Researcher: This site sets a cluster of aspartates beside exposed aromatic and aliphatic side chains, with lysines around the edge. How does an antibody cover the greasy part without stranding charges away from water? The target is a response regulator receiver domain from Bacteroidota.

Target sequence: MKRKLNSILLVDDDPDDNFYHQIVINKMNMVNQIDIAANGIEALAYLKKEECVAPDIIFLDLNMPKMNGWEFLEEYKHLGISVKAKVLIVILTTSANPDDIKRAKEIEDVTGFETKPLTKELLREILEQHFQDYL

Starting antibody Fv: VH: EVQLVESGGGLVQPGGSLRLSCAASGFTDDDFLFHWVRQAPGKGLEWVASIYDDIGKIYYADSVKGRFTISADTSKNTAYLQMNSLRAEDTAVYYCARPDFDLRTSAFAYWGQGTLVTVSS VL: DIQMTQSPSSLSASVGDRVTITCRASQSIRNKLAWYQQKPGKAPKLLIYSASTLQSGVPSRFSGSRSGTDFTLTISSLQPEDFATYYCQQIFDPYLLTFGQGTKVEIK

A model of the two together, with the target as the first chain:
């Protein structure tokens, strides 16, 4: 890559998924920093920090305690344009429920809906579609 | 035929040092994650240390923190445990272990045979 | 720290018996629990991960289940090769991996 992404935020409470996904992302040598939020509340707190540089990509799980992925997206839509303008949100979940896919397509802030596991192939597709200038 | 082979155990006096090695072979991935687990004679399993080299993270059990250092040489597919200021309670068989990433779990799918460390006057 | 309380510490059983071993976590660990079998003089062997998923090559008489923070390993019909010590391990907290104290299964 000519240029690395600044950061990726993993929003997922499953430590195995977070561990595996960090390894896959790091093997691509594609990003300077990976941060983790264990639920929607932590993810919102991350994004609301005064010193926060918005992540380039958020990988969002739907099933989380305290604030699930859908609830996070509802709160996320109210964040300011300076936070949201360059953030790619990809839902990353355990199964492709047709109702969930339809719901995700109706949410303006959501760029993609994918099933776990996060793969090198999916990451490559995201880079080619949305970050081609970095390749 | 994946293998983990520990070496470097032996008899040492209290306050002494030993360096354990865990040589990995037969793994098709280039991921570098290792755990050290010990078992005192007649006792249960105790996690000691972990190195997650791919994400730059190292963890220690409180019982060994400040005395033991885990490290890796990825060019040799080998993890190390440097044990300093050894005590009688460090006497144990030391195993290295790692997950199988295809299972997408941190459970220890692979274990070495163990190497005995005896700390005695 | 997450404490794993395993019970019983030992049990005596006969070939063909149903054996149940329990492990209790001091807090929620979701399904992030593994079970290991260890025979004397050997390294532990992974039996079950994710609380209930059987490792490849492990006989179907082994099963795992979860109810809240209580986890159970069951051997439906004990075989001669199943006399061993069994350990649970929580793998929820990557900063401190903890094992239960072990359960020794002995021939009656």
């Amino acid at each position: 890559m000519k240029r690395k992404l600044n950061s990726i935020l993993l929003v997922d409470d499953d430590p195995d998924d977070n561990f595996y996904h960090q390894i896959v992302i790091n093997k691509m040598n594609m990003v300077n920093q990976i941060d983790i939020a264990a639920n929607g509340i932590e993810a919102l707190a991350y994004l609301k920090k005064e010193e926060c540089v918005a992540p380039d990509i958020i990988f969002l799980d739907l099933n989380m305690p305290k604030m699930n992925g859908w609830e996070f997206l509802e709160e996320y839509k109210h964040l300011g344009i300076s936070v949201k303008a360059k953030v790619l949100i990809v839902i990353l979940t355990t199964s492709a429920n047709p109702d969930d896919i339809k719901r995700a397509k109706e949410i303006e802030d959501v760029t993609g809906f994918e099933t776990k596991p996060l793969t090198k192939e999916l990451l490559r597709e995201i880079l080619e579609q949305h970050f081609q200038d970095y390749l | 035929e994946v293998q983990l082979v520990e070496s470097g155990g032996g008899l040492v006096q209290p306050g002494g040092s030993l360096r354990l090695s865990c040589a990995a072979s037969g793994f098709t991935d280039d991921d570098f994650l290792f755990h050290w687990v010990r078992q005192a004679p007649g006792k249960g399993l105790e996690w000691v240390a972990s190195i997650y080299d791919d994400i730059g993270k190292i963890y220690y059990a409180d019982s060994v923190k400040g005395r033991f250092t885990i490290s890796a040489d990825t060019s040799k597919n080998t993890a190390y445990l440097q044990m300093n200021s050894l005590r009688a309670e460090d006497t144990a068989v030391y195993y290295c272990a790692r997950p199988d990433f295809d299972l997408r779990t941190s459970a220890f799918a692979y274990w070495g045979q163990g190497t005995l460390v005896t700390v005695s006057s | 720290d997450i404490q794993m309380t395993q019970s019983p510490s030992s049990l005596s059983a006969s070939v063909g018996d149903r054996v149940t071993i329990t492990c209790r976590a001091s807090q929620s660990i979701r399904n992030k629990l593994a079970w290991y079998q260890q025979k004397p003089g050997k390294a532990p062997k992974l039996l079950i991960y994710s609380a209930s998923t059987l490792q490849s090559g492990v006989p179907s008489r082994f099963s795992g289940s979860r109810s809240g923070t209580d986890f159970t390993l069951t051997i439906s019909s004990l075989q001669p090769e199943d006399f061993a010590t069994y350990y649970c391990q929580q793998i929820f907290d990557p900063y401190l991996l903890t094992f239960g104290q072990g359960t020794k299964v002995e021939i009656k």

Modeller: Every structure and effect here comes from comparing computed interfaces, and none is measured. Numbering is sequential along each chain. Each design is compared with the template, the best sequence so far.

Researcher: The first design changes heavy arginine 104 to leucine and light lysine 32 to arginine.

Modeller: The predicted effect is negative. The pair removes a positive charge from heavy CDR3 and reshapes one in light CDR1. Neither this design nor the starting antibody docks convincingly, so contacts cannot explain the result.

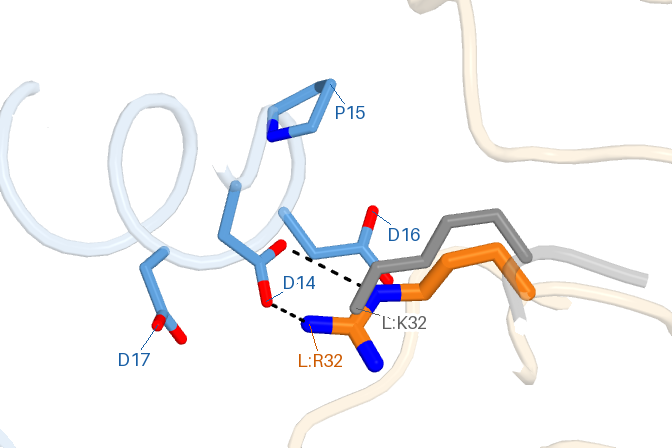
Light lysine 32 to arginine, with the old side chain gray, the new one orange, and target Asp14, Pro15, Asp16 and Asp17 blue. Each close-up shows one of several predicted models, with close polar atoms joined by dashes; the discussion ignores those that don't recur across predictions.

Researcher: What about heavy serine 106 to glutamate?

Modeller: The modelled interaction gets weaker. A small hydroxyl in CDR3 gives way to a longer, negative side chain. Repulsion from the target's aspartates is conceivable, but the placement is too uncertain to say.

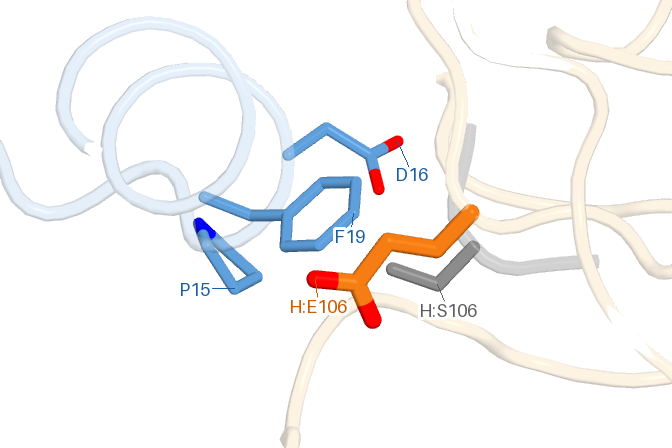
Heavy serine 106 to glutamate, with target Pro15, Asp16 and Phe19.

Researcher: And light phenylalanine 92 to isoleucine, in CDR3?

Modeller: The prediction is essentially unchanged. A branched hydrophobic group replaces a ring, and the antibody still finds no settled position. The template keeps phenylalanine.

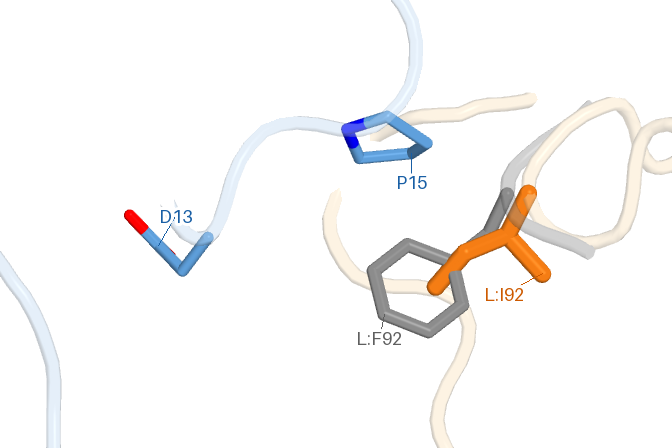
Light phenylalanine 92 to isoleucine, with target Asp13 and Pro15.

Researcher: At the same position, light phenylalanine 92 to valine?

Modeller: That design is less likely to bind, by the model. Valine is one carbon smaller than isoleucine, so size may matter here, though no dependable contacts support that inference.

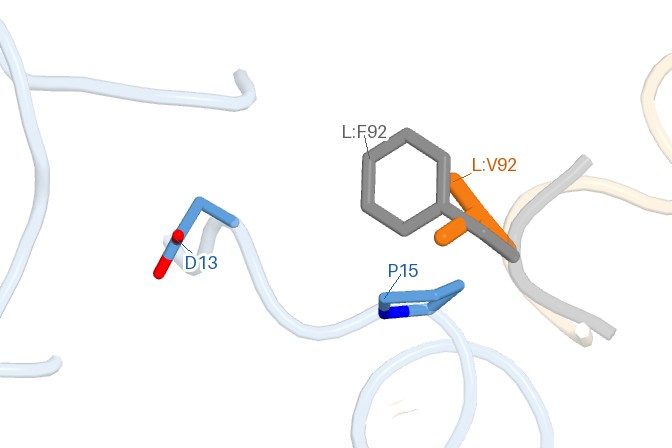
Light phenylalanine 92 to valine, with target Asp13 and Pro15.

Researcher: Next come heavy aspartate 29 to glutamate and light arginine 30 to valine, each in its chain's CDR1.

Modeller: Together they weaken the modelled interaction. One lengthens an acid and the other removes a positive charge. Losing arginine could be costly near an acidic surface, but the docking is unresolved and the two effects cannot be separated.

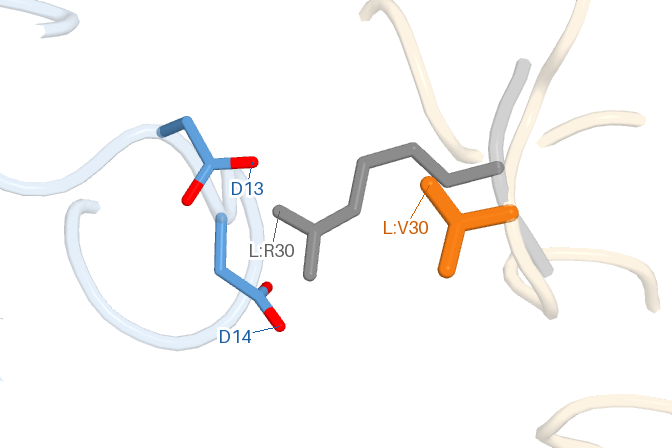
Light arginine 30 to valine, with target Asp13 and Asp14.

Researcher: How does heavy tyrosine 52 to leucine fare?

Modeller: Its predicted effect is negative. CDR2 gives up an aromatic ring and a hydroxyl that can hydrogen bond. Without a trustworthy arrangement of the complex, I cannot tell whether either loss is responsible.

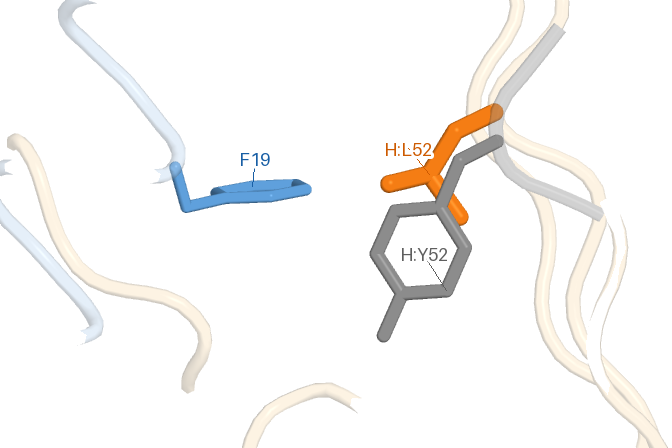
Heavy tyrosine 52 to leucine, with target Phe19.

Researcher: Then heavy threonine 105 to arginine?

Modeller: By the model, binding becomes less likely. The mutation puts a long, positive side chain beside heavy Arg104 in CDR3, with no reliable target partner in view. Simply adding positive charge does not help here.

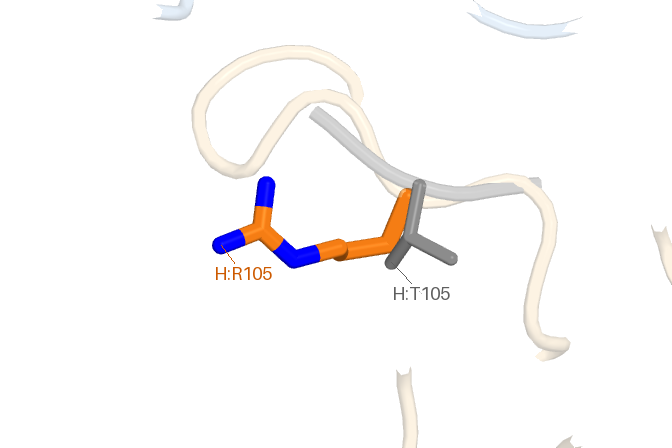
Heavy threonine 105 to arginine, with the old binder laid onto the new pose and no target residue close enough to draw.

Researcher: Take heavy threonine 105 to phenylalanine, together with light lysine 32 to asparagine.

Modeller: The modelled interaction gets weaker. The heavy chain gains a bulky ring while the light chain loses a charge, and either could be the cause. Docking remains uncertain, and the starting antibody is still the template.

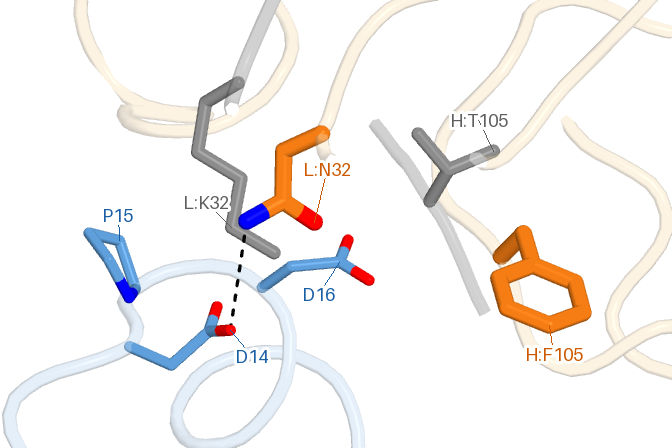
Light lysine 32 to asparagine and heavy threonine 105 to phenylalanine, with target Asp14, Pro15 and Asp16.

Researcher: What happens with heavy lysine 57 to phenylalanine and light phenylalanine 92 to tyrosine?

Modeller: The predicted effect is large and positive, and a defined interface appears where none could be assigned. Heavy Phe57, in CDR2, rests against target Phe19, plausibly a better neighbour for a ring than for a charged amine. Light Tyr92 lies against target Asp14 and Pro15, and its backbone hydrogen bonds to the backbone of Asp16.

That bond does not use the new hydroxyl, and neither mutation appears alone, so the credit belongs to the pair. Both enter the template.

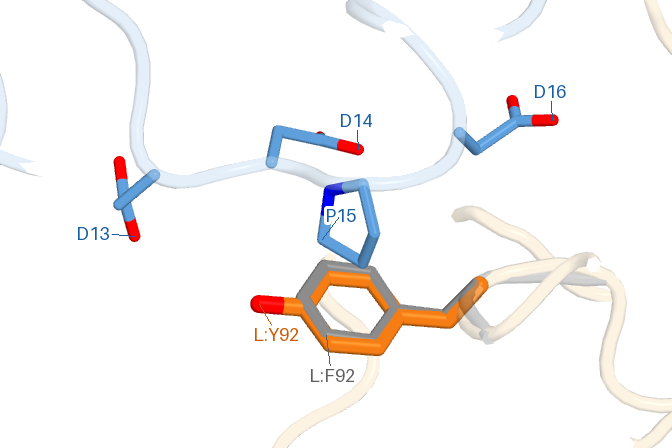
Light phenylalanine 92 to tyrosine, with the old binder laid onto the new pose, beside target Asp13, Asp14, Pro15 and Asp16.

Researcher: On that template, heavy proline 99 to arginine?

Modeller: It is less likely to bind, by the model. The proline, early in CDR3, has no consistent contact with the target, and arginine only grazes target Phe19, Tyr20 and Ile23, which offer no countercharge. Meanwhile, light Tyr92 loses its packing against target Asp14, and light Arg30 loses a hydrogen bond to the backbone of target Asn63. Proline may support a loop shape that the wider interface needs, and it stays.

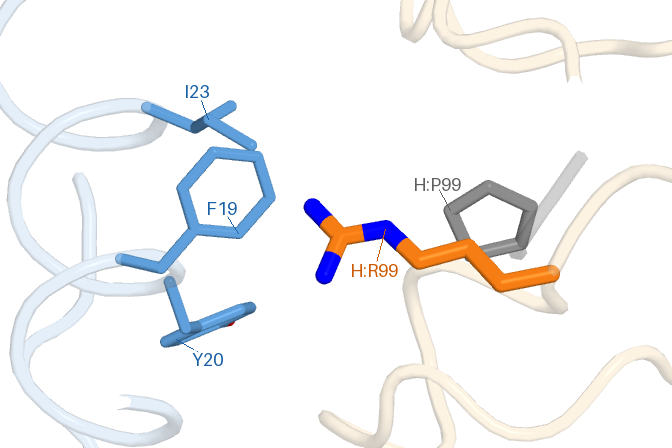
Heavy proline 99 to arginine, with target Phe19, Tyr20 and Ile23.

Researcher: And heavy arginine 104 to tyrosine?

Modeller: The modelled interaction gets stronger. Arginine leans on target Pro117, whereas tyrosine also reaches Tyr20 and Thr119, suggesting that a broad ring suits this largely uncharged patch. Elsewhere, heavy Asp29 and Asp31 gain salt bridges to target Lys27, and heavy Asp54 gains a hydrogen bond to target Asn26. The bond from light Arg30 to target Asn63 disappears here too, so losing it need not be decisive. Tyrosine is carried forward.

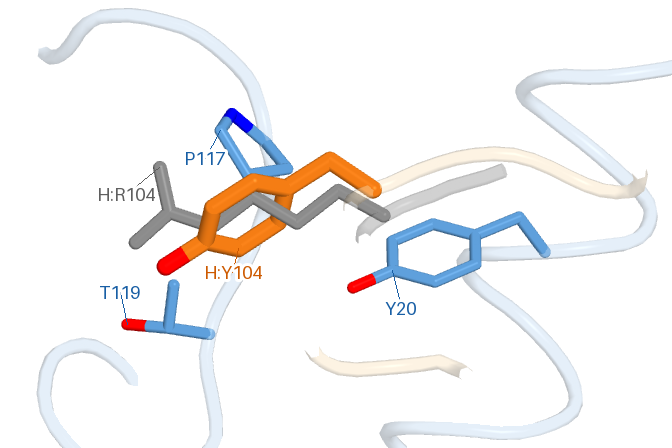
Heavy arginine 104 to tyrosine, with target Tyr20, Pro117 and Thr119.

Researcher: What does heavy isoleucine 55 to leucine do?

Modeller: It makes binding more likely, by the model. Isoleucine in this CDR2 position contacts target Gln22 and Asn26, and leucine keeps those while adding Ile23. The two are isomers, so branching farther from the backbone probably fits this helix face better. Heavy Phe57 now also meets target Gln22, and heavy Tyr104 hydrogen bonds to the backbone of target Lys120. Leucine joins the template.

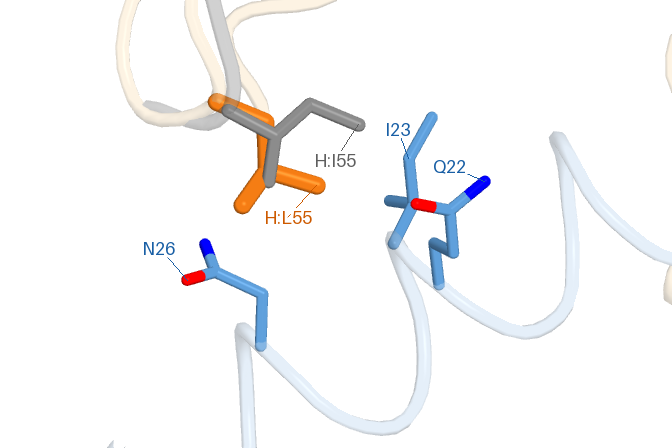
Heavy isoleucine 55 to leucine, with target Gln22, Ile23 and Asn26.

Researcher: Now heavy phenylalanine 101 to leucine with light leucine 97 to tyrosine, one in each CDR3.

Modeller: The predicted effect is positive. Heavy Leu101 retains the phenylalanine's backbone hydrogen bond and packing with target Tyr20, but trades Ile23 for Lys27. Light Tyr97 just brushes target Phe19, where leucine has no lasting contact. The backbone of heavy Tyr104 also gains a hydrogen bond to target Tyr20. The heavy loop may sit more snugly, though I cannot assign the gain to either mutation. The template takes both.

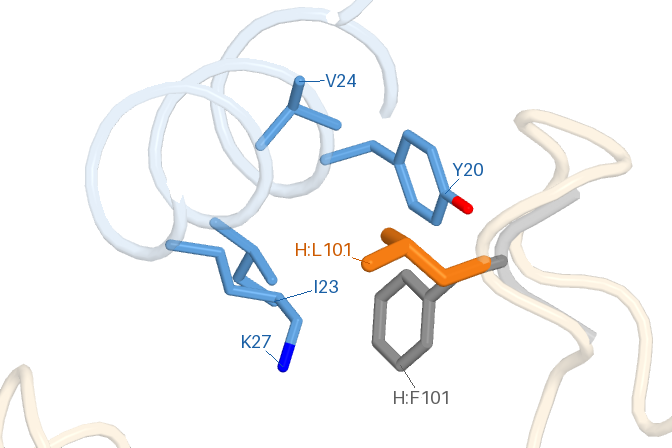
Heavy phenylalanine 101 to leucine, with target Tyr20, Ile23, Val24 and Lys27.

Researcher: How about heavy tyrosine 104 to leucine?

Modeller: The modelled interaction weakens. Tyrosine packs against target Tyr20, Val24, Pro117 and Thr119, and hydrogen bonds to the Lys120 backbone. Leucine keeps only the packing with Tyr20 and Pro117, and even the bond from its own backbone to Tyr20 goes. Hydrophobicity alone seems insufficient: the ring's reach and its hydroxyl probably both count. Tyrosine stays.

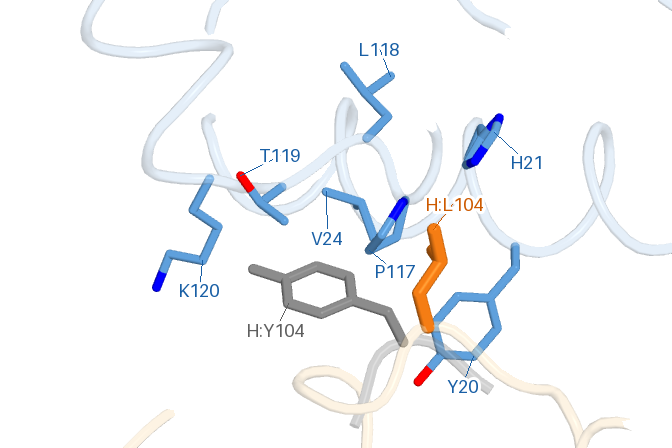
Heavy tyrosine 104 to leucine, with target Tyr20, His21, Val24, Pro117, Leu118, Thr119 and Lys120.

Researcher: Which design comes out best overall?

Modeller: The one carrying heavy Leu55, Phe57, Leu101 and Tyr104 with light Tyr92 and Tyr97. Its interface is confidently modelled, and it is predicted to be far more likely to bind than the starting antibody.

Final sequence: VH: EVQLVESGGGLVQPGGSLRLSCAASGFTDDDFLFHWVRQAPGKGLEWVASIYDDLGFIYYADSVKGRFTISADTSKNTAYLQMNSLRAEDTAVYYCARPDLDLYTSAFAYWGQGTLVTVSS VL: DIQMTQSPSSLSASVGDRVTITCRASQSIRNKLAWYQQKPGKAPKLLIYSASTLQSGVPSRFSGSRSGTDFTLTISSLQPEDFATYYCQQIYDPYLYTFGQGTKVEIK

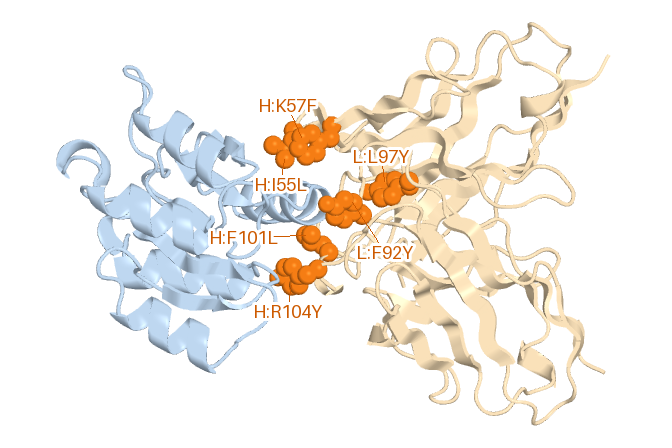
The whole final complex, with the target pale blue, the binder pale orange, and side chains that differ from the start as orange spheres.

Researcher: So what does this target want from a binder?

Modeller: The predictions favor nonpolar and aromatic cover along the target helix bearing Phe19, Tyr20 and Ile23. Heavy Leu33 and Phe57 and light Pro94 gather around Phe19. Heavy Tyr52 and Leu55 cover Ile23, with Tyr52 also hydrogen bonding to Asn26. Heavy Leu101 and Tyr104 engage Tyr20, and position 104 prefers tyrosine to arginine or leucine.

They also favor charges with partners. Light Arg30 forms salt bridges with target Asp13 and Asp14, despite lying near target Lys116. Light Lys32 pairs with target Asp14, Asp16 and Asp17, and heavy Asp102 with target Lys120. Light Tyr92 lines the acidic stretch, while heavy Ser106 hydrogen bonds to target Asp16, which may explain why glutamate fares poorly in its place.

The predictions argue against that acid at heavy 106, arginine at heavy 99 or 105, leucine at heavy 52 or 104, and valine at light 92, though several of those comparisons rest on uncertain docking.